Researcher: How does a small helical binder cover exposed hydrophobic side chains while satisfying the charges and backbone groups around them? That is the problem at this site on the microcin J25-processing protein McjB C-terminal domain-containing protein from Bacillales.

The target: MKLISKLKFVLTLHPKTIFLFIEAFLFLGWARILKKMPFAKVAPSLGDHMHETSLRYMEQNNERVKNISHAIHIMSKYTPWESQCLVKAIAGMKMLERRGIDSTLYLGTARDEDGKMIAHAWLRSGPYYISGAEGMGKFTVVSMFAKKKSKTQIEGESYE

The starting 63-residue minibinder: MSLEEMVEKLMKRKKGHKDFTDAMKKFLEDAEEEVKKGNEEEIFEDIAIILEAIEFRLDEEDQ

Modelled complex:
């Protein structure tokens, strides 16, 4: 695809969509860096260890959650670094956190069809899986991290 | 730390930690077997992260 065609495509996108794609690209890079760090140093930033957030549907979050999931999946294909399941889950968790949207990140293990050990990470917000839902049922959860929005923000919104 | 070192460390803790789930025990035993046979580099990184996550969980439980 020629450079001019790529520029014309980008110019037809809504500005919020362009900024969302840029954000996803940057947080995928940030998440890739975290993946290389010692896990014990990263784990506190992922949330409350061995806790889960509510499965309750929050209509006000629906569009934002779906848009974030979409942006991460698209942009992960264009990063010059590895952006697979854990990288996508960490990036998605951060993008949701910045918007005050609860999420749960899961780490699990299984064996594939050939008997090889495999690992997977997936991210959930309410009843929706932002990333990694395919095949997640065959994995045994080893760790999970709940990222919750502040109580002060929740209480303010509840009175409206 | 190498995958071999991580597996050996956790196998020693498995011995001293009675609360290991059956799934964690099987995972560690499988990891030890794979280390003895050699492994694929891509699986190596992801498995090391799982081992680190198990260690993190045990460190919390030992507190």
């Amino acid at each position: 695809m020629k450079l001019i065609s790529k520029l014309k495509f980008v110019l037809t996108l809504h500005p919020k969509t362009i900024f969302l794609f840029i954000e996803a690209f940057l947080f995928l890079g940030w998440a890739r860096i975290l993946k290389k760090m010692p896990f014990a140093k990263v784990a506190p930033s992922l949330g409350d260890h061995m806790h889960e957030t509510s499965l309750r549907y929050m209509e006000q979050n629906n569009e934002r959650v779906k848009n974030i999931s979409h942006a991460i999946h698209i942009m992960s294909k264009y990063t010059p670094w590895e952006s697979q399941c854990l990288v996508k889950a960490i990036a998605g968790m951060k993008m949701l956190e910045r918007r005050g949207i609860d999420s749960t990140l899961y780490l699990g293990t299984a064996r594939d069809e050939d008997g090889k050990m495999i690992a997977h990470a997936w991210l959930r917000s309410g009843p929706y899986y932002i990333s990694g839902a395919e095949g997640m049922g065959k994995f045994t959860v080893v760790s999970m991290f709940a990222k919750k929005k502040s109580k002060t923000q929740i209480e303010g919104e509840s009175y409206e | 730390m190498s995958l071999e070192e991580m597996v050996e460390k956790l196998m020693k803790r498995k011995k001293g930690h009675k609360d290991f789930t059956d799934a964690m025990k099987k995972f560690l035993e499988d990891a030890e077997e794979e280390v003895k046979k050699g492994n694929e580099e891509e699986i190596f990184e992801d498995i090391a992260i799982i081992l680190e996550a198990i260690e993190f969980r045990l460190d919390e439980e030992d507190q």

Modeller: All structures and binding outcomes here are computed, not measured. Each step mutates the template, the best binder so far.

Researcher: Start with Ala31Ser+Glu42Ala+Ile50Leu+Arg57Val. On the target, our Ala31 touches Met117, our Ile50 Thr109 and Ala119, and our Arg57 His49, Met50 and Val142. True or false: binding changes very little.

Modeller: False; predicted binding deteriorates sharply. No reliable pose emerges, perhaps because several packing sites change together.

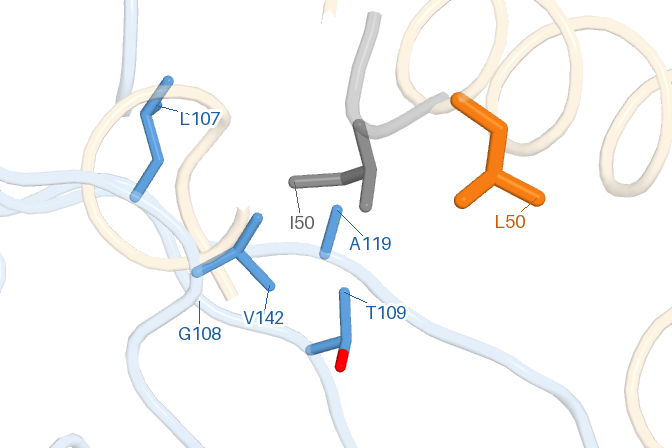
Ile50Leu overlaid on the earlier pose near target Thr109 and Ala119, with the old side chain gray, the new orange and target residues blue. In every panel, a dashed line is a polar contact in that particular model; the text goes by what most predictions agree on, which may be fewer bonds.

Researcher: Does Met24Gln+Asp30Ala+Leu51Tyr+Ile54Val favour binding or disfavour it? Asp30 salt-bridges target Arg111 and touches Met117; Ile54 meets target Val142. The others make no steady contact.

Modeller: Favours it, by prediction, so this becomes the template. Gln24 hydrogen-bonds to the backbone of target Val142, which Val54 still touches, and Ala30 keeps only target Met117. The new bond may help offset lost salt bridges, though no mutation is isolated.

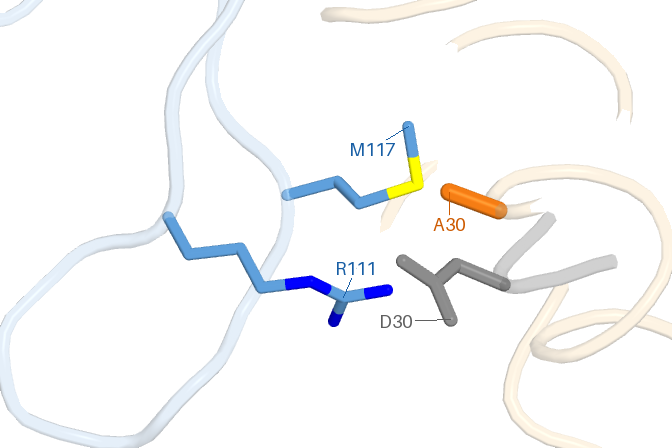
Asp30Ala beside target Arg111 and Met117.

Researcher: Is binding gained or reduced with Glu34Asp+Phe56Tyr+Asp62Glu? Glu34 pairs with target Arg111 and touches Met117; Phe56 lies against target Phe39, Ala43 and His49.

Modeller: Reduced, in the model. Tyr56 keeps those neighbours, while Asp34 keeps the salt bridge but loses target Met117. Thinner packing or an awkwardly placed hydroxyl could be responsible.

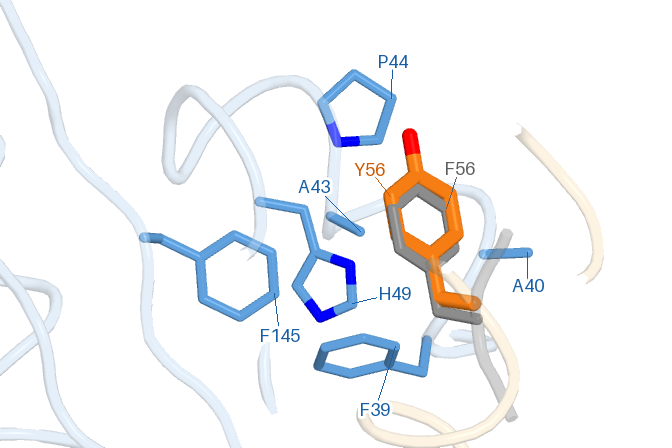
Phe56Tyr among target Phe39, Ala43 and His49.

Researcher: What would you expect from Glu41Ser+Phe44Ser+Ala48Leu+Phe56Leu? Only Phe56 steadily touches the target, at that same patch.

Modeller: Expect stronger binding, probably; this is the new template. Leu56 keeps the patch and adds target Ala40 and Phe145, and binder Asp46 regains a salt bridge to target Lys35. Leucine may fit better than a ring, though the other mutations could contribute.

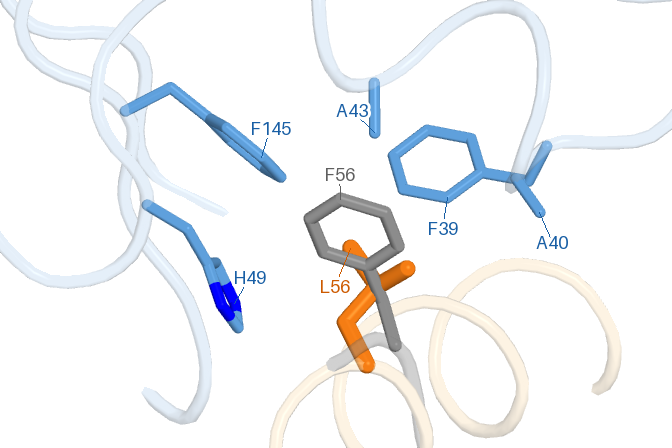
Leucine replacing binder Phe56 near target Phe39, Ala40, His49 and Phe145.

Researcher: How does Glu52Gln+Ala53Leu+Val54His fare against that template? Glu52 and Ala53 touch target Phe39, Ala53's backbone bonds to target His49, and Val54 meets target Val142.

Modeller: It fares far worse in the prediction, with no dependable placement. Larger side chains at 53 and 54 may hold the helix off the target.

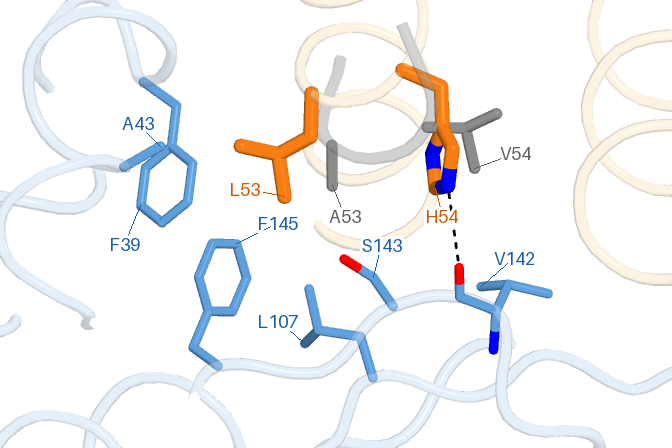
Ala53Leu+Val54His near target Phe39, Val142 and Phe145.

Researcher: In Asp19Gln+Phe20Val+Ala31Leu, the loop residues have no steady partner and Ala31 grazes target Met117. True or false: binding hardly changes.

Modeller: False; predicted binding improves, and all three carry forward. Leu31 rests against target Met117, and binder Phe27 gains target Val142, although some contacts elsewhere fade. Fuller hydrophobic cover of the methionine plausibly helps.

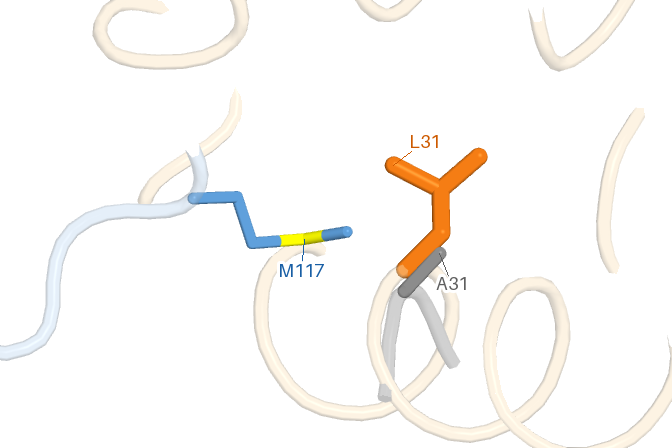
Ala31Leu beside target Met117.

Researcher: Does Gln24Met+Phe27Tyr+Glu34Asp favour binding or disfavour it? Gln24 bonds to target Val142, Phe27 covers target Thr109, Met117 and Val142, and Glu34 meets target Arg111 and Met117.

Modeller: Neither, the prediction suggests, so the template stays. Met24 loses the hydrogen bond but adds target Met50, possibly in compensation. Tyr27 keeps the ring's contacts, and Asp34 only the salt bridge.

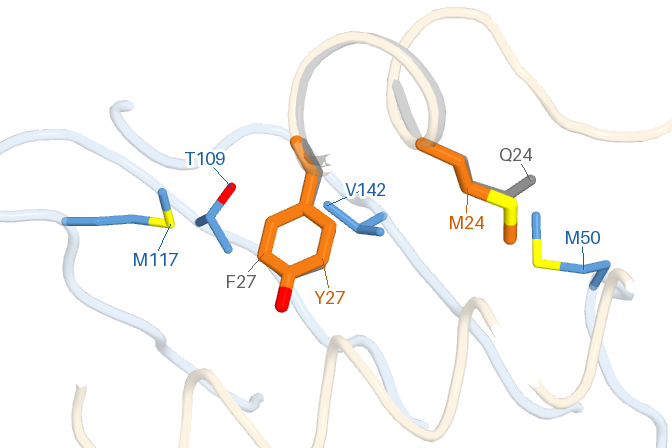
Phe27Tyr+Gln24Met near target Met50, Thr109, Met117 and Val142.

Researcher: Is binding gained or reduced with Glu42Asp+Ile49Val+Glu52Phe? Glu42 brushes target Lys116, Ile49 touches target Lys35, Phe39 and Leu86, and Glu52 bonds to target Phe39's backbone.

Modeller: Neither; computed binding is about unchanged. Val49 loses target Lys35 and Phe52 packs without the hydrogen bond, while Asp42 settles against target Lys116. Small gains and losses may cancel.

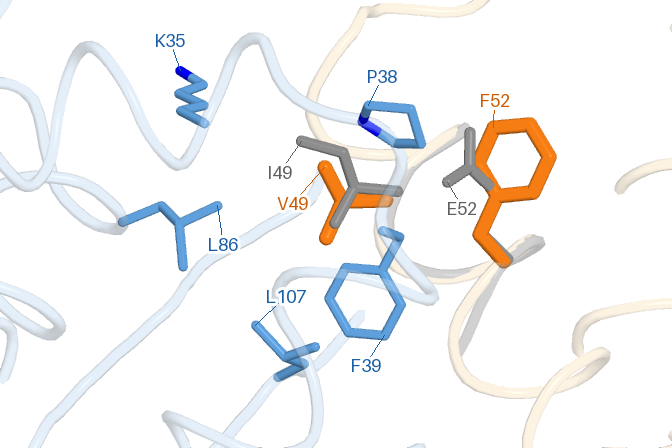
Ile49Val+Glu52Phe near target Lys35, Phe39 and Leu86.

Researcher: What would you expect from Phe27Trp+Glu42Arg+Ile47Leu+Glu60Leu? Phe27 and Glu42 sit as before, Ile47 lies along target Met117, Ile118 and Ala119, and Glu60 hydrogen-bonds to target His49.

Modeller: Expect much weaker binding. The model finds no convincing pose. Reshaping two packing residues while removing a hydrogen-bonding group may be too disruptive.

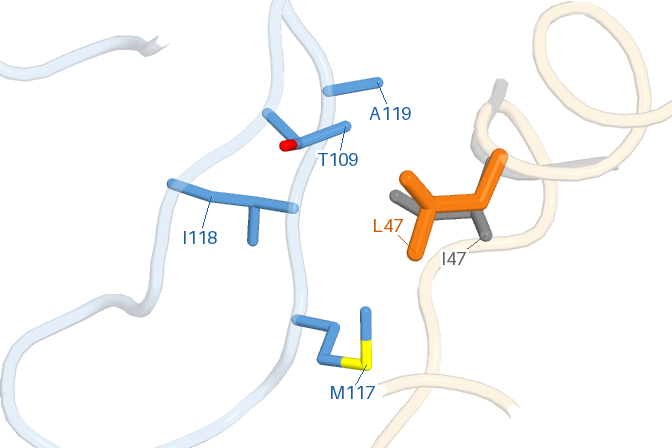
Ile47Leu beside target Met117, Ile118 and Ala119.

Researcher: How does Asp22Pro+Leu58Val+Glu61Leu fare? None of these helical positions steadily touches the target.

Modeller: It fares better in the prediction and becomes the template. The new residues make no steady contact either, so contacts don't explain it. Proline near the start of the second helix might stiffen the binder.

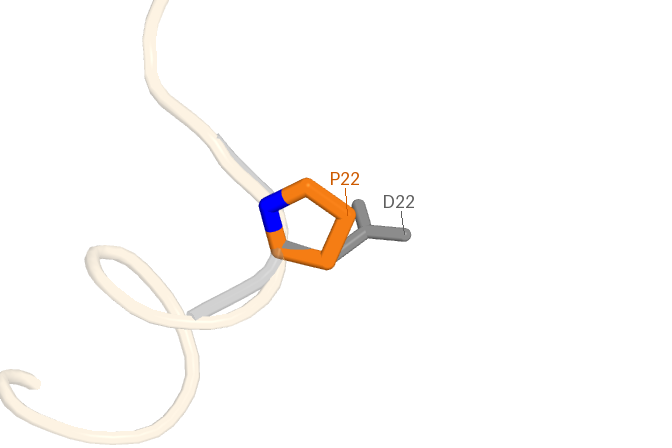
Asp22Pro, with no target residue close enough to draw.

Researcher: Take Ile50Glu+Val54Ile+Glu60Asp. Ile50 sits on target Leu107, Gly108, Thr109, Ala119 and Val142; Val54 skims target Val142 and Ser143; Glu60 bonds to target His49. True or false: little changes.

Modeller: False; predicted binding falls steeply. The pose shifts, leaving all three without steady contacts. Burying a carboxylate on that largely nonpolar strand surface is probably costly.

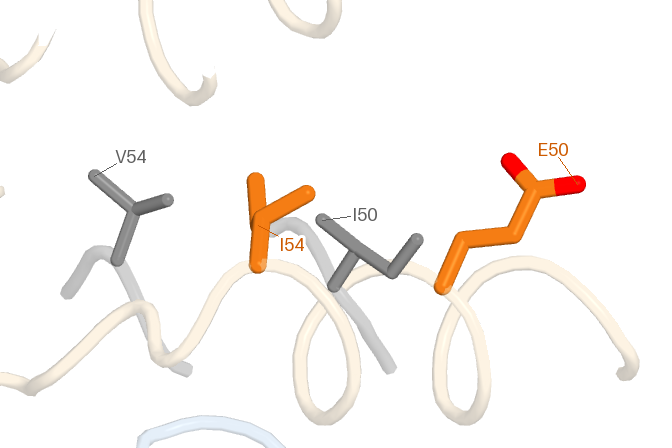
Ile50Glu+Val54Ile with the old binder overlaid on the new pose and no target residue close enough to draw.

Researcher: Does Leu31Arg+Glu45Arg+Leu56Met favour binding or disfavour it? Their present target partners are Met117, Lys35 (faintly) and His49, respectively.

Modeller: Strongly disfavours it, by prediction, with no trustworthy pose. The added arginines may be unwelcome near the target's positive Lys35 and Arg111.

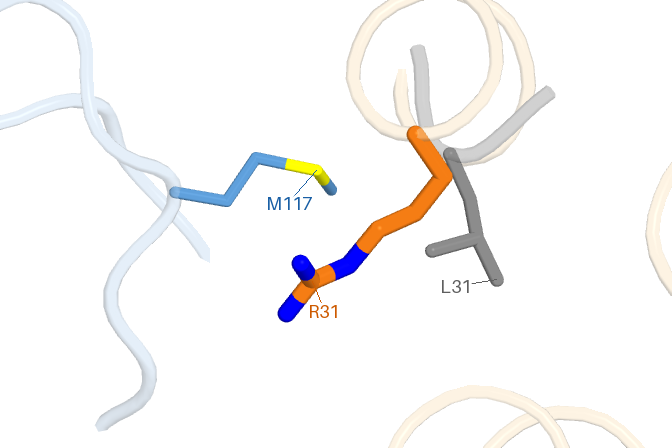
Leu31Arg overlaid on the earlier pose beside target Met117.

Researcher: Is binding gained or reduced with Gln24Met+Ile47Trp+Ile50Tyr+Val54Leu? Gln24 and Val54 adjoin target Val142, and both isoleucines cover the strands around target Ala119.

Modeller: Greatly reduced in the model, which cannot place the binder confidently. Met24 was tolerated earlier, so I suspect crowding by the larger residues, especially the rings.

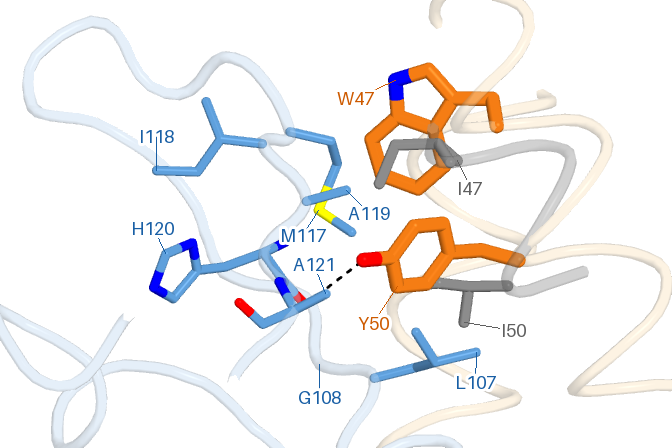
Ile50Tyr+Ile47Trp near target Leu107, Met117 and Ala119.

Researcher: What would you expect from Gln19Glu+Ala30Glu+Lys37Ala+Arg57Trp? Ala30 touches target Met117, and Arg57 target His49 and Met50; the others lack steady partners.

Modeller: Expect weaker binding, likely. Glu30 and Trp57 keep those contacts, but binder Leu56 and Glu60 lose target His49. The bulky indole may disturb its neighbours' fit around the histidine.

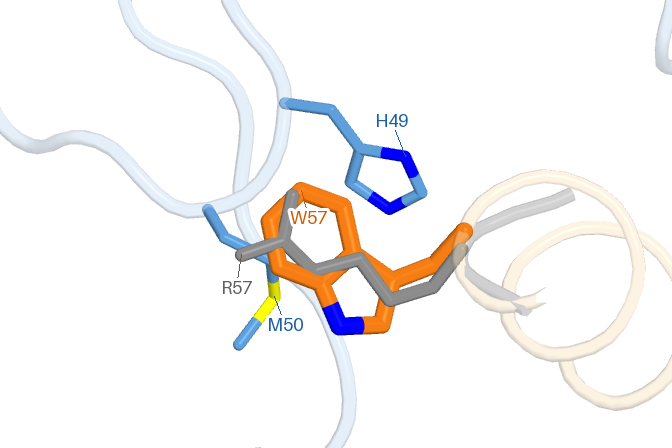
Arg57Trp beside target His49 and Met50.

Researcher: How does Gln24Phe+Asp46Ser+Ala53Ile+Val54Lys fare? Gln24 and Val54 adjoin target Val142, Asp46 pairs with target Lys35, and Ala53 meets target Phe39.

Modeller: Far worse, as predicted without a credible pose. This step removes two polar partners and again enlarges 53 and 54; either could hurt.

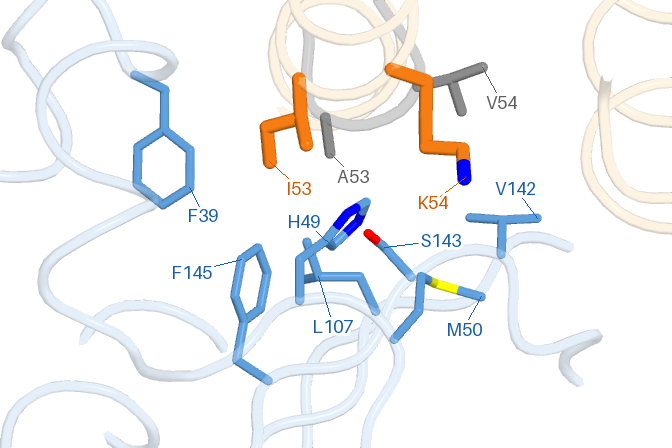
Ala53Ile+Val54Lys near target Phe39, His49 and Val142.

Researcher: For Ala23Gly+Glu34Asp+Glu52Ile, Ala23 skims target Thr140 through Val142, Glu34 meets target Arg111 and Met117, and Glu52 bonds to target Phe39. True or false: binding changes very little.

Modeller: True, by prediction; the template stays. Asp34 keeps its salt bridge, and Ile52 lies against target Phe39 and Ala40. The hydrogen bond from position 52 again looks dispensable.

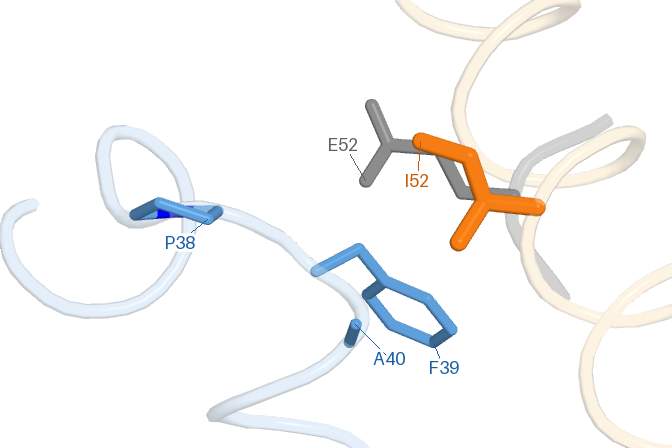
Glu52Ile beside target Pro38, Phe39 and Ala40.

Researcher: Does Glu42Tyr+Asp46Glu+Glu60Asp favour binding or disfavour it? Their target partners are Lys116, lightly, Lys35 by salt bridge, and His49 by hydrogen bond.

Modeller: Disfavours it heavily in the model. Glu46 keeps the bridge but approaches target Glu82, and Asp60 loses target His49. Charge repulsion and inadequate reach are plausible causes: conserving charge need not conserve fit.

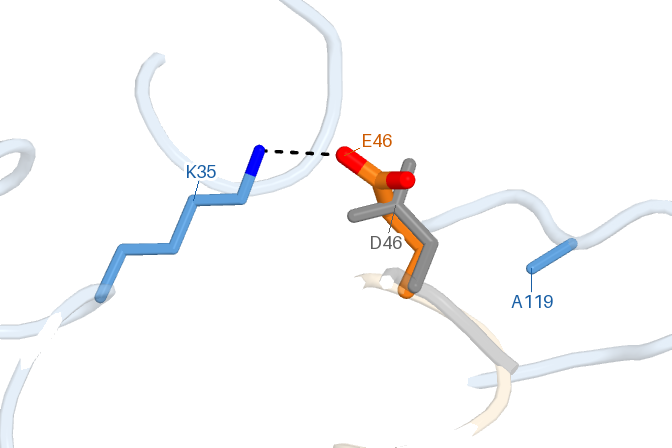
Asp46Glu near target Lys35 and Ala119.

Researcher: Is binding gained or reduced with Gln24Thr+Phe27Glu+Glu52Leu+Arg57Trp? Gln24 bonds to target Val142, Phe27 covers target Thr109, Met117 and Val142, Glu52 meets target Phe39, and Arg57 target His49 and Met50.

Modeller: Predicted binding is much reduced, and no clear pose remains. Since tyrosine was tolerated at 27, exchanging the ring for a charge is suspect, though Trp57 also accompanied an earlier decline.

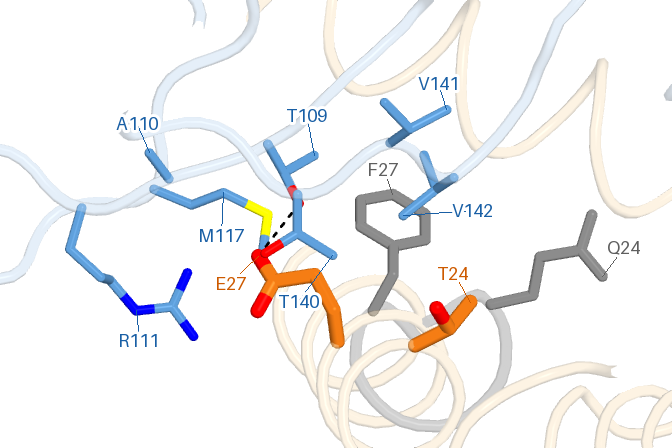
Phe27Glu+Gln24Thr near target Thr109, Met117 and Val142.

Researcher: What would you expect from Ala23Val+Ala53Leu+Glu60Ile? Ala23 grazes target Thr140 through Val142, Ala53 touches target Phe39, and Glu60 bonds to target His49.

Modeller: Expect far weaker binding. Val23 packs more closely and Leu53 adds target Phe145, but Ile60 has no steady contact and binder Ile50 loses target Gly108 and Ala119. Bulk at 53 may prop the helix away, gaining a local contact at its neighbours' expense.

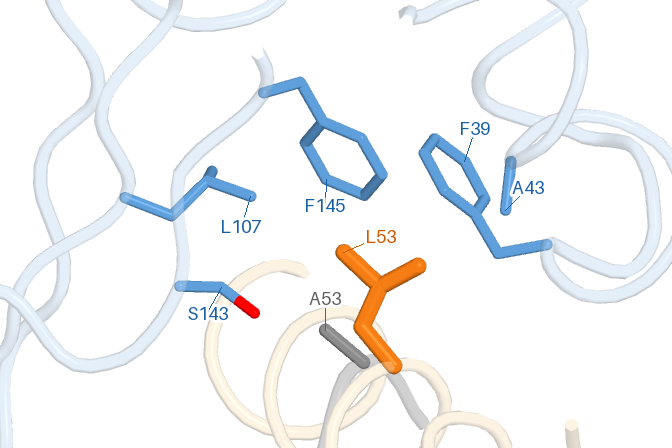
Ala53Leu near target Phe39, Leu107 and Phe145.

Researcher: Which design comes out best overall?

Modeller: The template that combines Met24Gln+Asp30Ala+Leu51Tyr+Ile54Val, Glu41Ser+Phe44Ser+Ala48Leu+Phe56Leu, Asp19Gln+Phe20Val+Ala31Leu and Asp22Pro+Leu58Val+Glu61Leu. It is predicted to bind far better than the start, with a confidently modelled interface.

Its sequence: MSLEEMVEKLMKRKKGHKQVTPAQKKFLEALEEEVKKGNESEISEDILIIYEAVELRVDELDQ

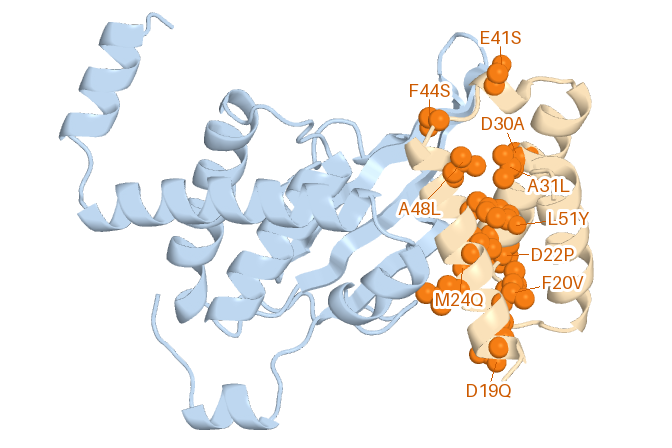
The final complex, with the target pale blue, the binder pale orange and side chains that differ from the start as orange spheres.

Researcher: So what does this target want from a binder?

Modeller: The predictions favour a closely fitted hydrophobic centre. On the binder's third helix, Ile47 and Ile50 cover the target's strands, while Ile49 and Ala53 meet target Phe39. Positions 53 and 54 do best small, and 56 with leucine. On the second helix, a phenylalanine-sized ring at 27 and leucine at 31 cover target Met117.

Around that centre, they favour polar groups with suitable reach: Asp46 for target Lys35, Glu60 for target His49 with our Arg57 alongside, and either acid at 34 for target Arg111. Gln24 and Glu52 bond to the target's backbone, but both positions tolerate some hydrophobic replacements.

Because mutations came in groups, each preference is an inference. The predictions argue against charge at 27, 31 or 50, large rings at 47, 50 or 57, extra bulk at 53 and 54, and shortening or removing the acid at 60.